# Shaping a minibinder against a Devosia zinc protease

How can a small protein grip a surface of strands and loops where greasy side chains lie among charged ones? It has to cover the nonpolar patches while leaving charges and backbone groups with partners or with water. Here the target is an ATP-dependent zinc protease from an unclassified Devosia, possibly just one domain of it, and the binder has 67 residues.

Target: MSKASRPMTIIGWREWVSLPQLGLERITAKIDTGARTSALHASNVAVIRHLDEAFVEFVVPGAGHERLCTAPLLDTRAIKNTGGKTEVRFIIQTQMLIAGRGWPIELSLADRGAMSFDLILGRTAIRRRNLLINPGRSFLTGDAQVPHGHEKAS

Starting binder: QIEVRNHPDGLRLIIRPARPSDDDDGEYRYVVEIQTPSGRSRVLVRAESEEEAREYADQLEKNFKRQ

Backbone model:
Amino acid sequence: MSKASRPMTIIGWREWVSLPQLGLERITAKIDTGARTSALHASNVAVIRHLDEAFVEFVVPGAGHERLCTAPLLDTRAIKNTGGKTEVRFIIQTQMLIAGRGWPIELSLADRGAMSFDLILGRTAIRRRNLLINPGRSFLTGDAQVPHGHEKAS
Amino acid sequence: QIEVRNHPDGLRLIIRPARPSDDDDGEYRYVVEIQTPSGRSRVLVRAESEEEAREYADQLEKNFKRQ
């Protein structure tokens, strides 16, 4: 009947996400359709050189202790803050895994202080991925996506 | 005007006038580039004035100098 083959995946307003290239195997992400660009809470951001390329090194709090991460420095954005001063933020690209699926996303690195979520996923990270957000539910995909190494249909 | 700021691991920040290839709309007059030891470079941020470019470079350099 009216069943769509391979329907859109329903996710909650927050989900477990993995950023494997950063060594973040399980991080809680808020799905924020009001934001265009995703943000990762990071401190101690440092520009370093590896071989003949610029990288950023930074710390993400989580999992009971801080994690040191490294990613290629791809871009920066000049953003005016609430006080009218301009803040330059570093942009990285990294692989994201969610709901048994994975794709590259762009993340701005921001020191968000004592925020409830270290990872905010904006529209560019989730659009065109056959996702529907249920604003009344949480962690829908973590409960359904437990087996590693198994192919998932959906 | 060109200004070069050297950093310990061979990275350089360069403040220079914008070229047409840096800004198709002509809205920015200066850029801050990062340059690697081999001379490969990339524009990181664009600015409307030399003063603004220096401010952006100052901010970026806070992340070059480990505290």

Every structure and binding outcome here is computed, and none comes from an experiment. Each variant is compared with the template, the best design so far.

## 1. Q59→E/R66→L

What do an acid in the binder's helix and a leucine in its tail do?

Prediction: The pair greatly weakens binding. Binder Q59 hydrogen-bonds to the backbone of target T86 and V88, while R66 has no steady contact. Glutamate lacks the amide's hydrogen-bond donor, but the variant has no reliable placement, and neither mutation can be singled out.

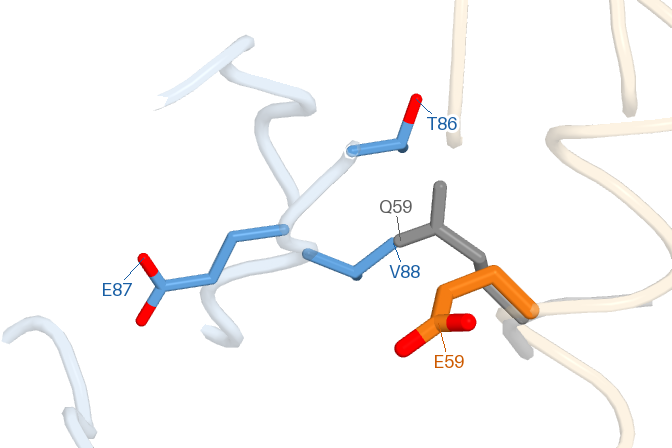
Q59→E near target T86, E87 and V88, with the old side chain gray, the new one orange and target residues blue. Only one of the repeated predictions is pictured each time, with dashes for its possible hydrogen bonds; the text follows the consensus of the predictions, so the two can differ.

## 2. Y56→L/F64→M

How do nonaromatic side chains fare in the helix and tail?

Prediction: Binding stays about the same. Like the rings they replace, L56 rests against target A78, T86 and V88, and M64 against target V47. Binder R40 gains a salt bridge to target D52. Nonpolar bulk seems sufficient, but the template stays.

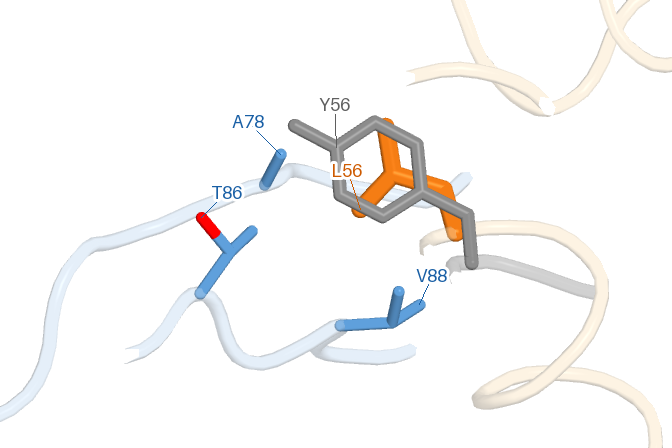
Y56→L beside target A78, T86 and V88.

## 3. I34→K/R42→A

What follows from adding a positive charge to strand 3 and removing one from strand 4?

Prediction: Binding is much weaker, with no dependable complex. Binder I34 only grazes target V47, A54 and L73, a greasy setting for lysine. Alanine cannot make R42's hydrogen bonds to the backbone of target L73 and L74. Either could be costly.

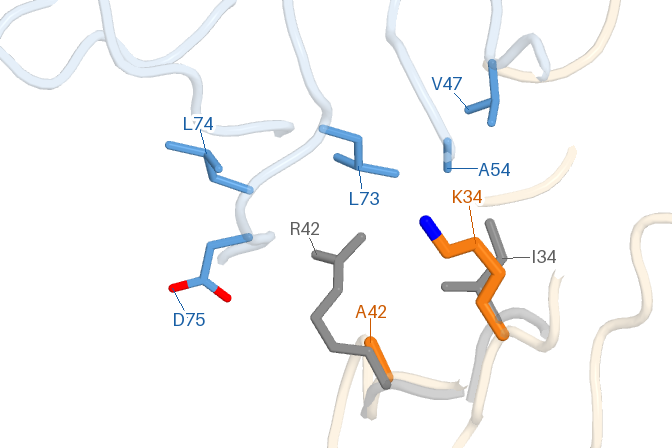
I34→K/R42→A, overlaid on the template's pose, near target V47, A54, L73 and L74.

## 4. N63→F

What happens when a helix amide becomes an aromatic ring?

Prediction: Binding is essentially unchanged, so the mutation is set aside. F63 keeps the packing on target V45 and F90 and the backbone pairing with V47, but loses asparagine's hydrogen bond to the target V45 backbone. Nonpolar contact may offset that loss.

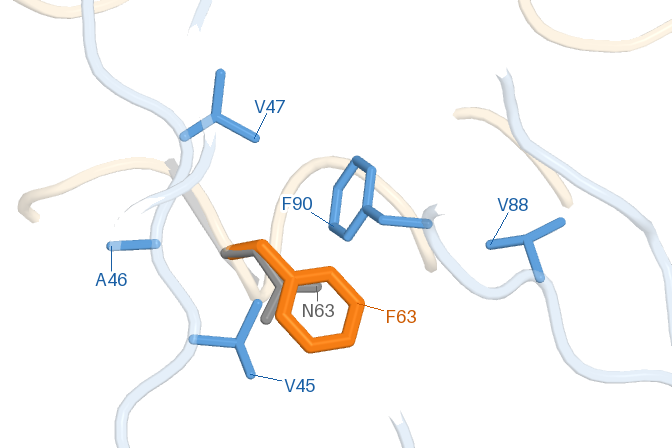
N63→F among target V45, V47 and F90.

## 5. L11→E/P37→F

How does the binder respond to an acid in strand 2 and an aromatic ring in a loop?

Prediction: Together they sharply weaken binding and leave its position uncertain. Binder L11 lies against target I48 and R49, and P37 against R49. Glutamate might pair with that arginine but sacrifices greasy contact, while replacing proline may reshape the loop.

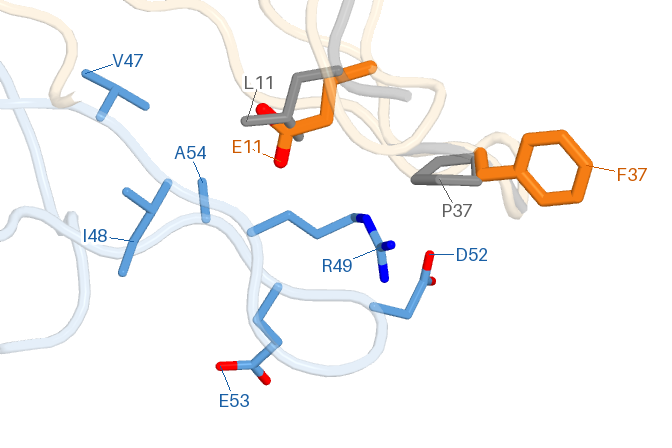
L11→E/P37→F, overlaid on the template's pose, near target I48, R49 and D52.

## 6. I34→M/R42→I

What if both of these strand positions are nonpolar?

Prediction: Binding weakens severely, and no credible arrangement emerges. Methionine keeps position 34 uncharged, but isoleucine cannot replace R42's bonds to the target backbone. Variant 3 also removes this arginine, suggesting it matters, although position 34 changes both times.

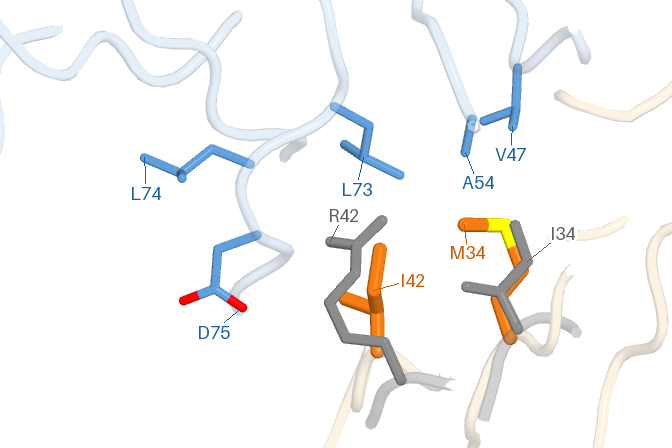
I34→M/R42→I near target V47, A54, L73 and L74.

## 7. F64→Y

What does one added hydroxyl do in the tail?

Prediction: It weakens binding dramatically, leaving no trustworthy model of the complex. Binder F64 sits on target V47. Since methionine is tolerated in variant 2, the likely trouble is a polar tip, or extra rigid length, in a nonpolar spot.

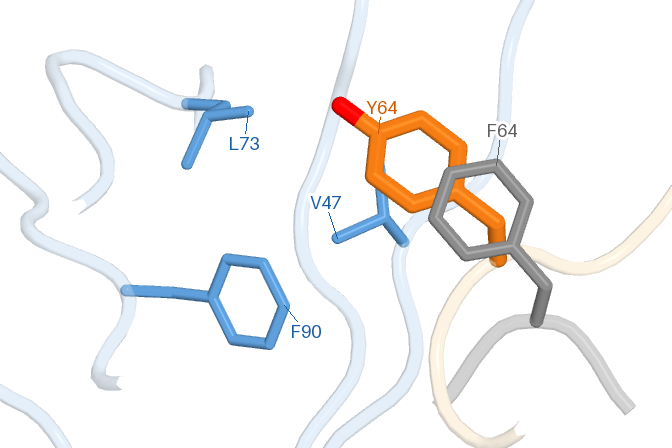
F64→Y near target V47, L73 and F90.

## 8. F64→D/R66→M

How does moving the tail's charge toward negative play out?

Prediction: Much weaker binding results, without a settled placement. Aspartate puts a charge where F64 covers target V47, a plausible penalty. Binder R66 has no lasting contact, yet its replacement may also contribute.

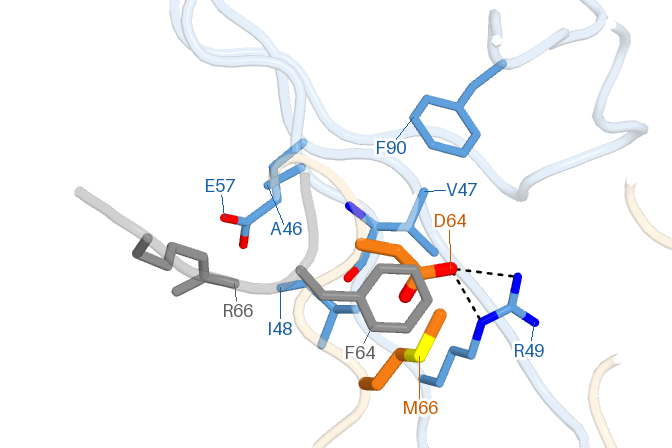
F64→D/R66→M near target V47, I48, R49 and F90.

## 9. L11→V/F64→A

What comes of smaller nonpolar side chains in strand 2 and the tail?

Prediction: Binding is greatly weakened, and the binder cannot be placed reliably. Valine has less reach than L11 toward target I48 and R49, and alanine far less than F64 toward V47. Size probably matters at one or both positions.

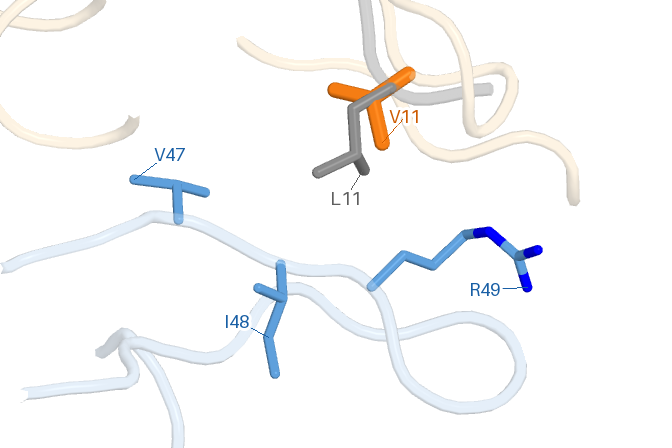
L11→V, overlaid on the template's pose, beside target V47, I48 and R49.

## 10. T36→F/N63→F

What do phenylalanines in strand 3 and the helix do together?

Prediction: They strengthen binding, and this variant becomes the template. Binder T36 touches and hydrogen-bonds to target D52; F36 instead spreads across R49, D52, E53 and A54. F63 behaves as in variant 4, where it is neutral, so the broad ring at 36 probably supplies the gain, though it is never tested alone.

Binder D9 gains a salt bridge to target R49, and binder V45 meets target T76. Backbone hydrogen bonds from binder S38 to target D52 and binder L44 to target T76 disappear.

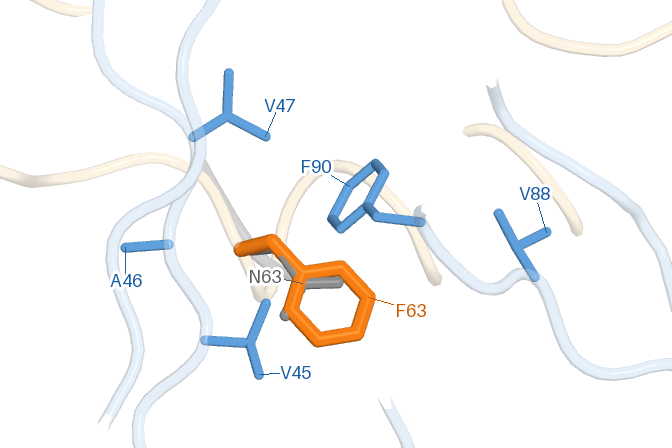
N63→F beside target V45, V47 and F90.

## 11. D9→Q/V45→T

How do neutral polar residues serve in the binder's first loop and strand 4?

Prediction: They weaken binding drastically, with no convincing complex. Glutamine cannot keep D9's salt bridge to target R49. Threonine adds a hydroxyl where binder V45 touches target T76 and V88. Both are plausible costs.

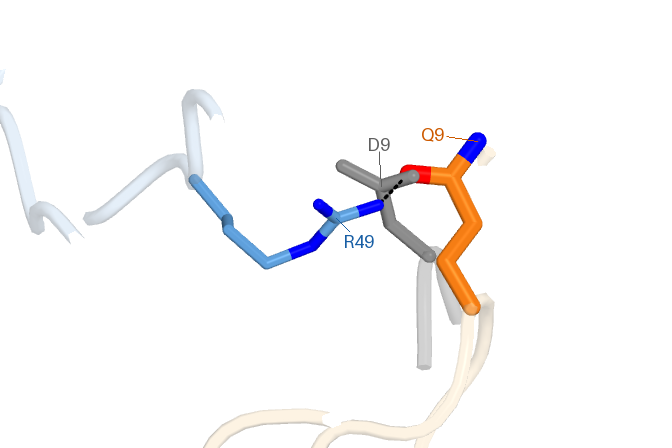
D9→Q beside target R49.

## 12. D9→V

What happens with valine in that loop?

Prediction: Binding weakens. V9 retains the backbone hydrogen bond to target R49 but loses the salt bridge, and binder K65 no longer touches target I48. The negative charge appears useful.

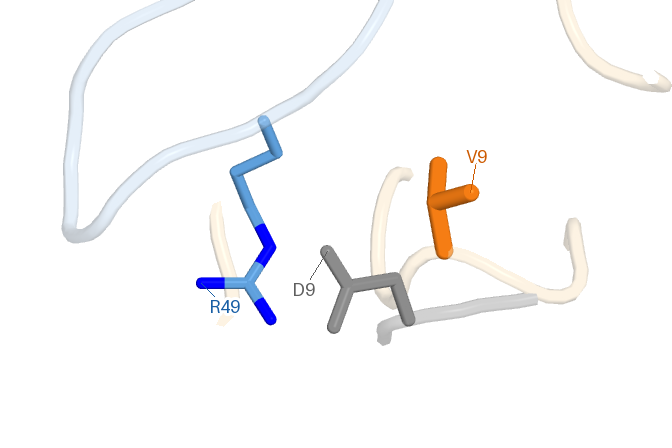
D9→V beside target R49.

## 13. V45→L

What does one more carbon do in the binder's strand 4?

Prediction: Binding strengthens, and L45 joins the template. Valine contacts target T76 and V88; leucine lies along T76, R77 and A78, probably fitting that strand better through its longer reach. Binder E55 now touches and hydrogen-bonds to target T86. Binder Q59 gains packing on T86 but loses its bonds to the T86 and V88 backbone, and binder L44 leaves target T76.

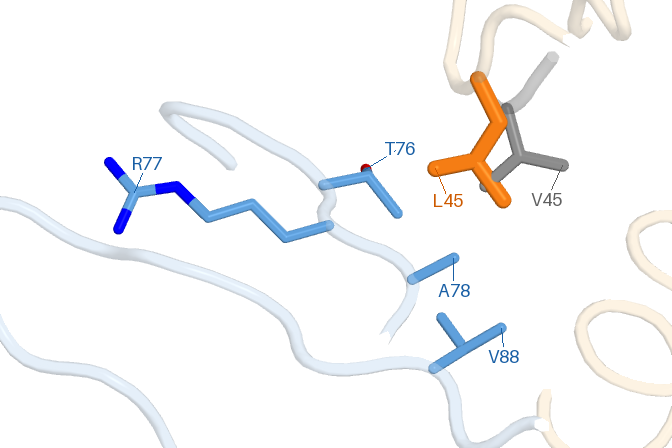
Binder V45→L near target T76, R77, A78 and V88.

## 14. D9→N/L45→H

How do an amide in the loop and an imidazole in strand 4 fare?

Prediction: Binding is far weaker, and the binder's position is unresolved. Asparagine removes the charge facing target R49, while histidine brings a polar ring to leucine's seat along target T76 to A78. This fits earlier trends without separating the two.

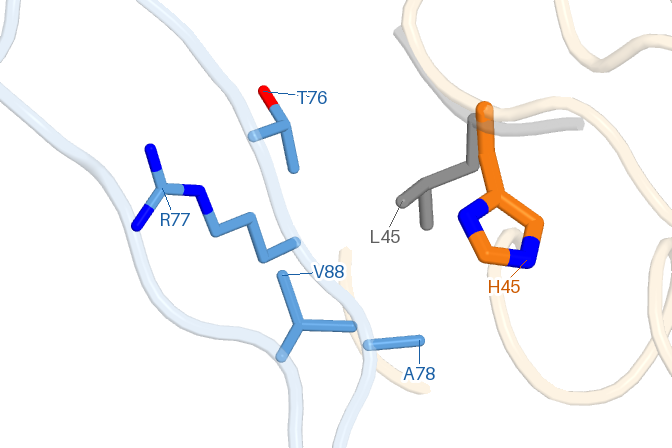
L45→H, overlaid on the template's pose, near target T76, R77 and A78.

## 15. S41→Q/Q59→E

What do a longer polar residue in strand 4 and an acid in the helix change?

Prediction: Binding remains much the same, as does the template. Neither serine nor glutamine at binder position 41 holds a steady contact. E59 keeps Q59's packing on target T86 but loses that on V88.

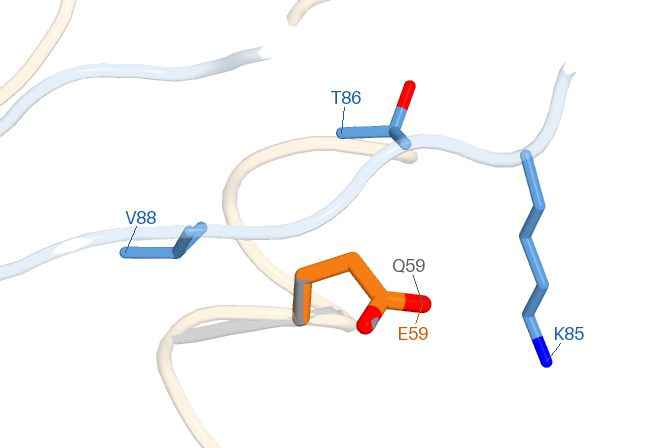
Q59→E near target K85, T86 and V88.

## 16. Q59→E

What does this acid do alone?

Prediction: It leaves binding about level and is not kept. E59 again touches only target T86, while binder E55 gains a salt bridge to target K80. Variant 1's large loss may therefore reflect R66→L, or backbone bonds that Q59 makes only in the earlier templates.

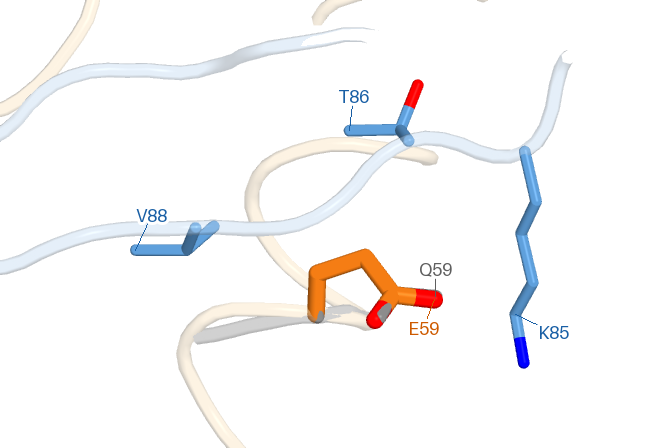
Q59→E alongside target K85, T86 and V88.

## What this target wants

The best design is variant 13, carrying T36→F/V45→L/N63→F. It has a confidently modelled interface and is predicted to bind far more strongly than the start.

Final binder: QIEVRNHPDGLRLIIRPARPSDDDDGEYRYVVEIQFPSGRSRVLLRAESEEEAREYADQLEKFFKRQ

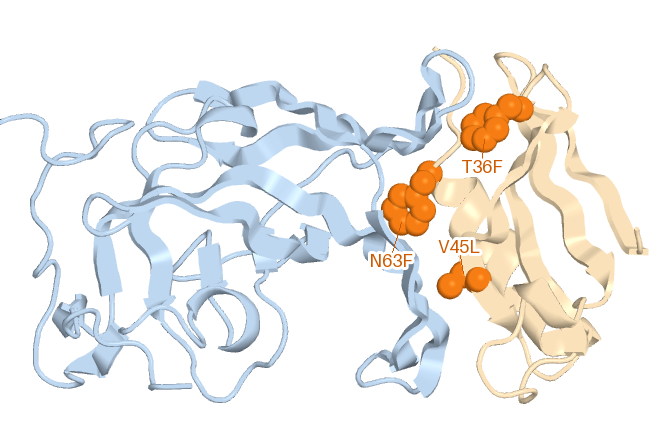
The final complex, with the target pale blue, the binder pale orange and the mutated side chains as orange spheres.

The predictions favor a broad ring at binder position 36 across target R49 and D52 to A54, leucine at 45 along target T76 to A78, and a sizable nonpolar side chain at 64 on target V47. Binder residues 56, 60 and 63 cover the patch around target A78, T86, V88, V45 and F90, with some latitude at 56 and 63.

They also favor an acid at binder position 9 facing target R49. Binder L11 and P37 against R49, and R42 bonding to the target L73 and L74 backbone, look worth keeping, though each is changed only in pairs. Avoid tyrosine at 64 and losing the charge at 9 and, less certainly, small or charged residues at 64 and polar ones at binder position 45.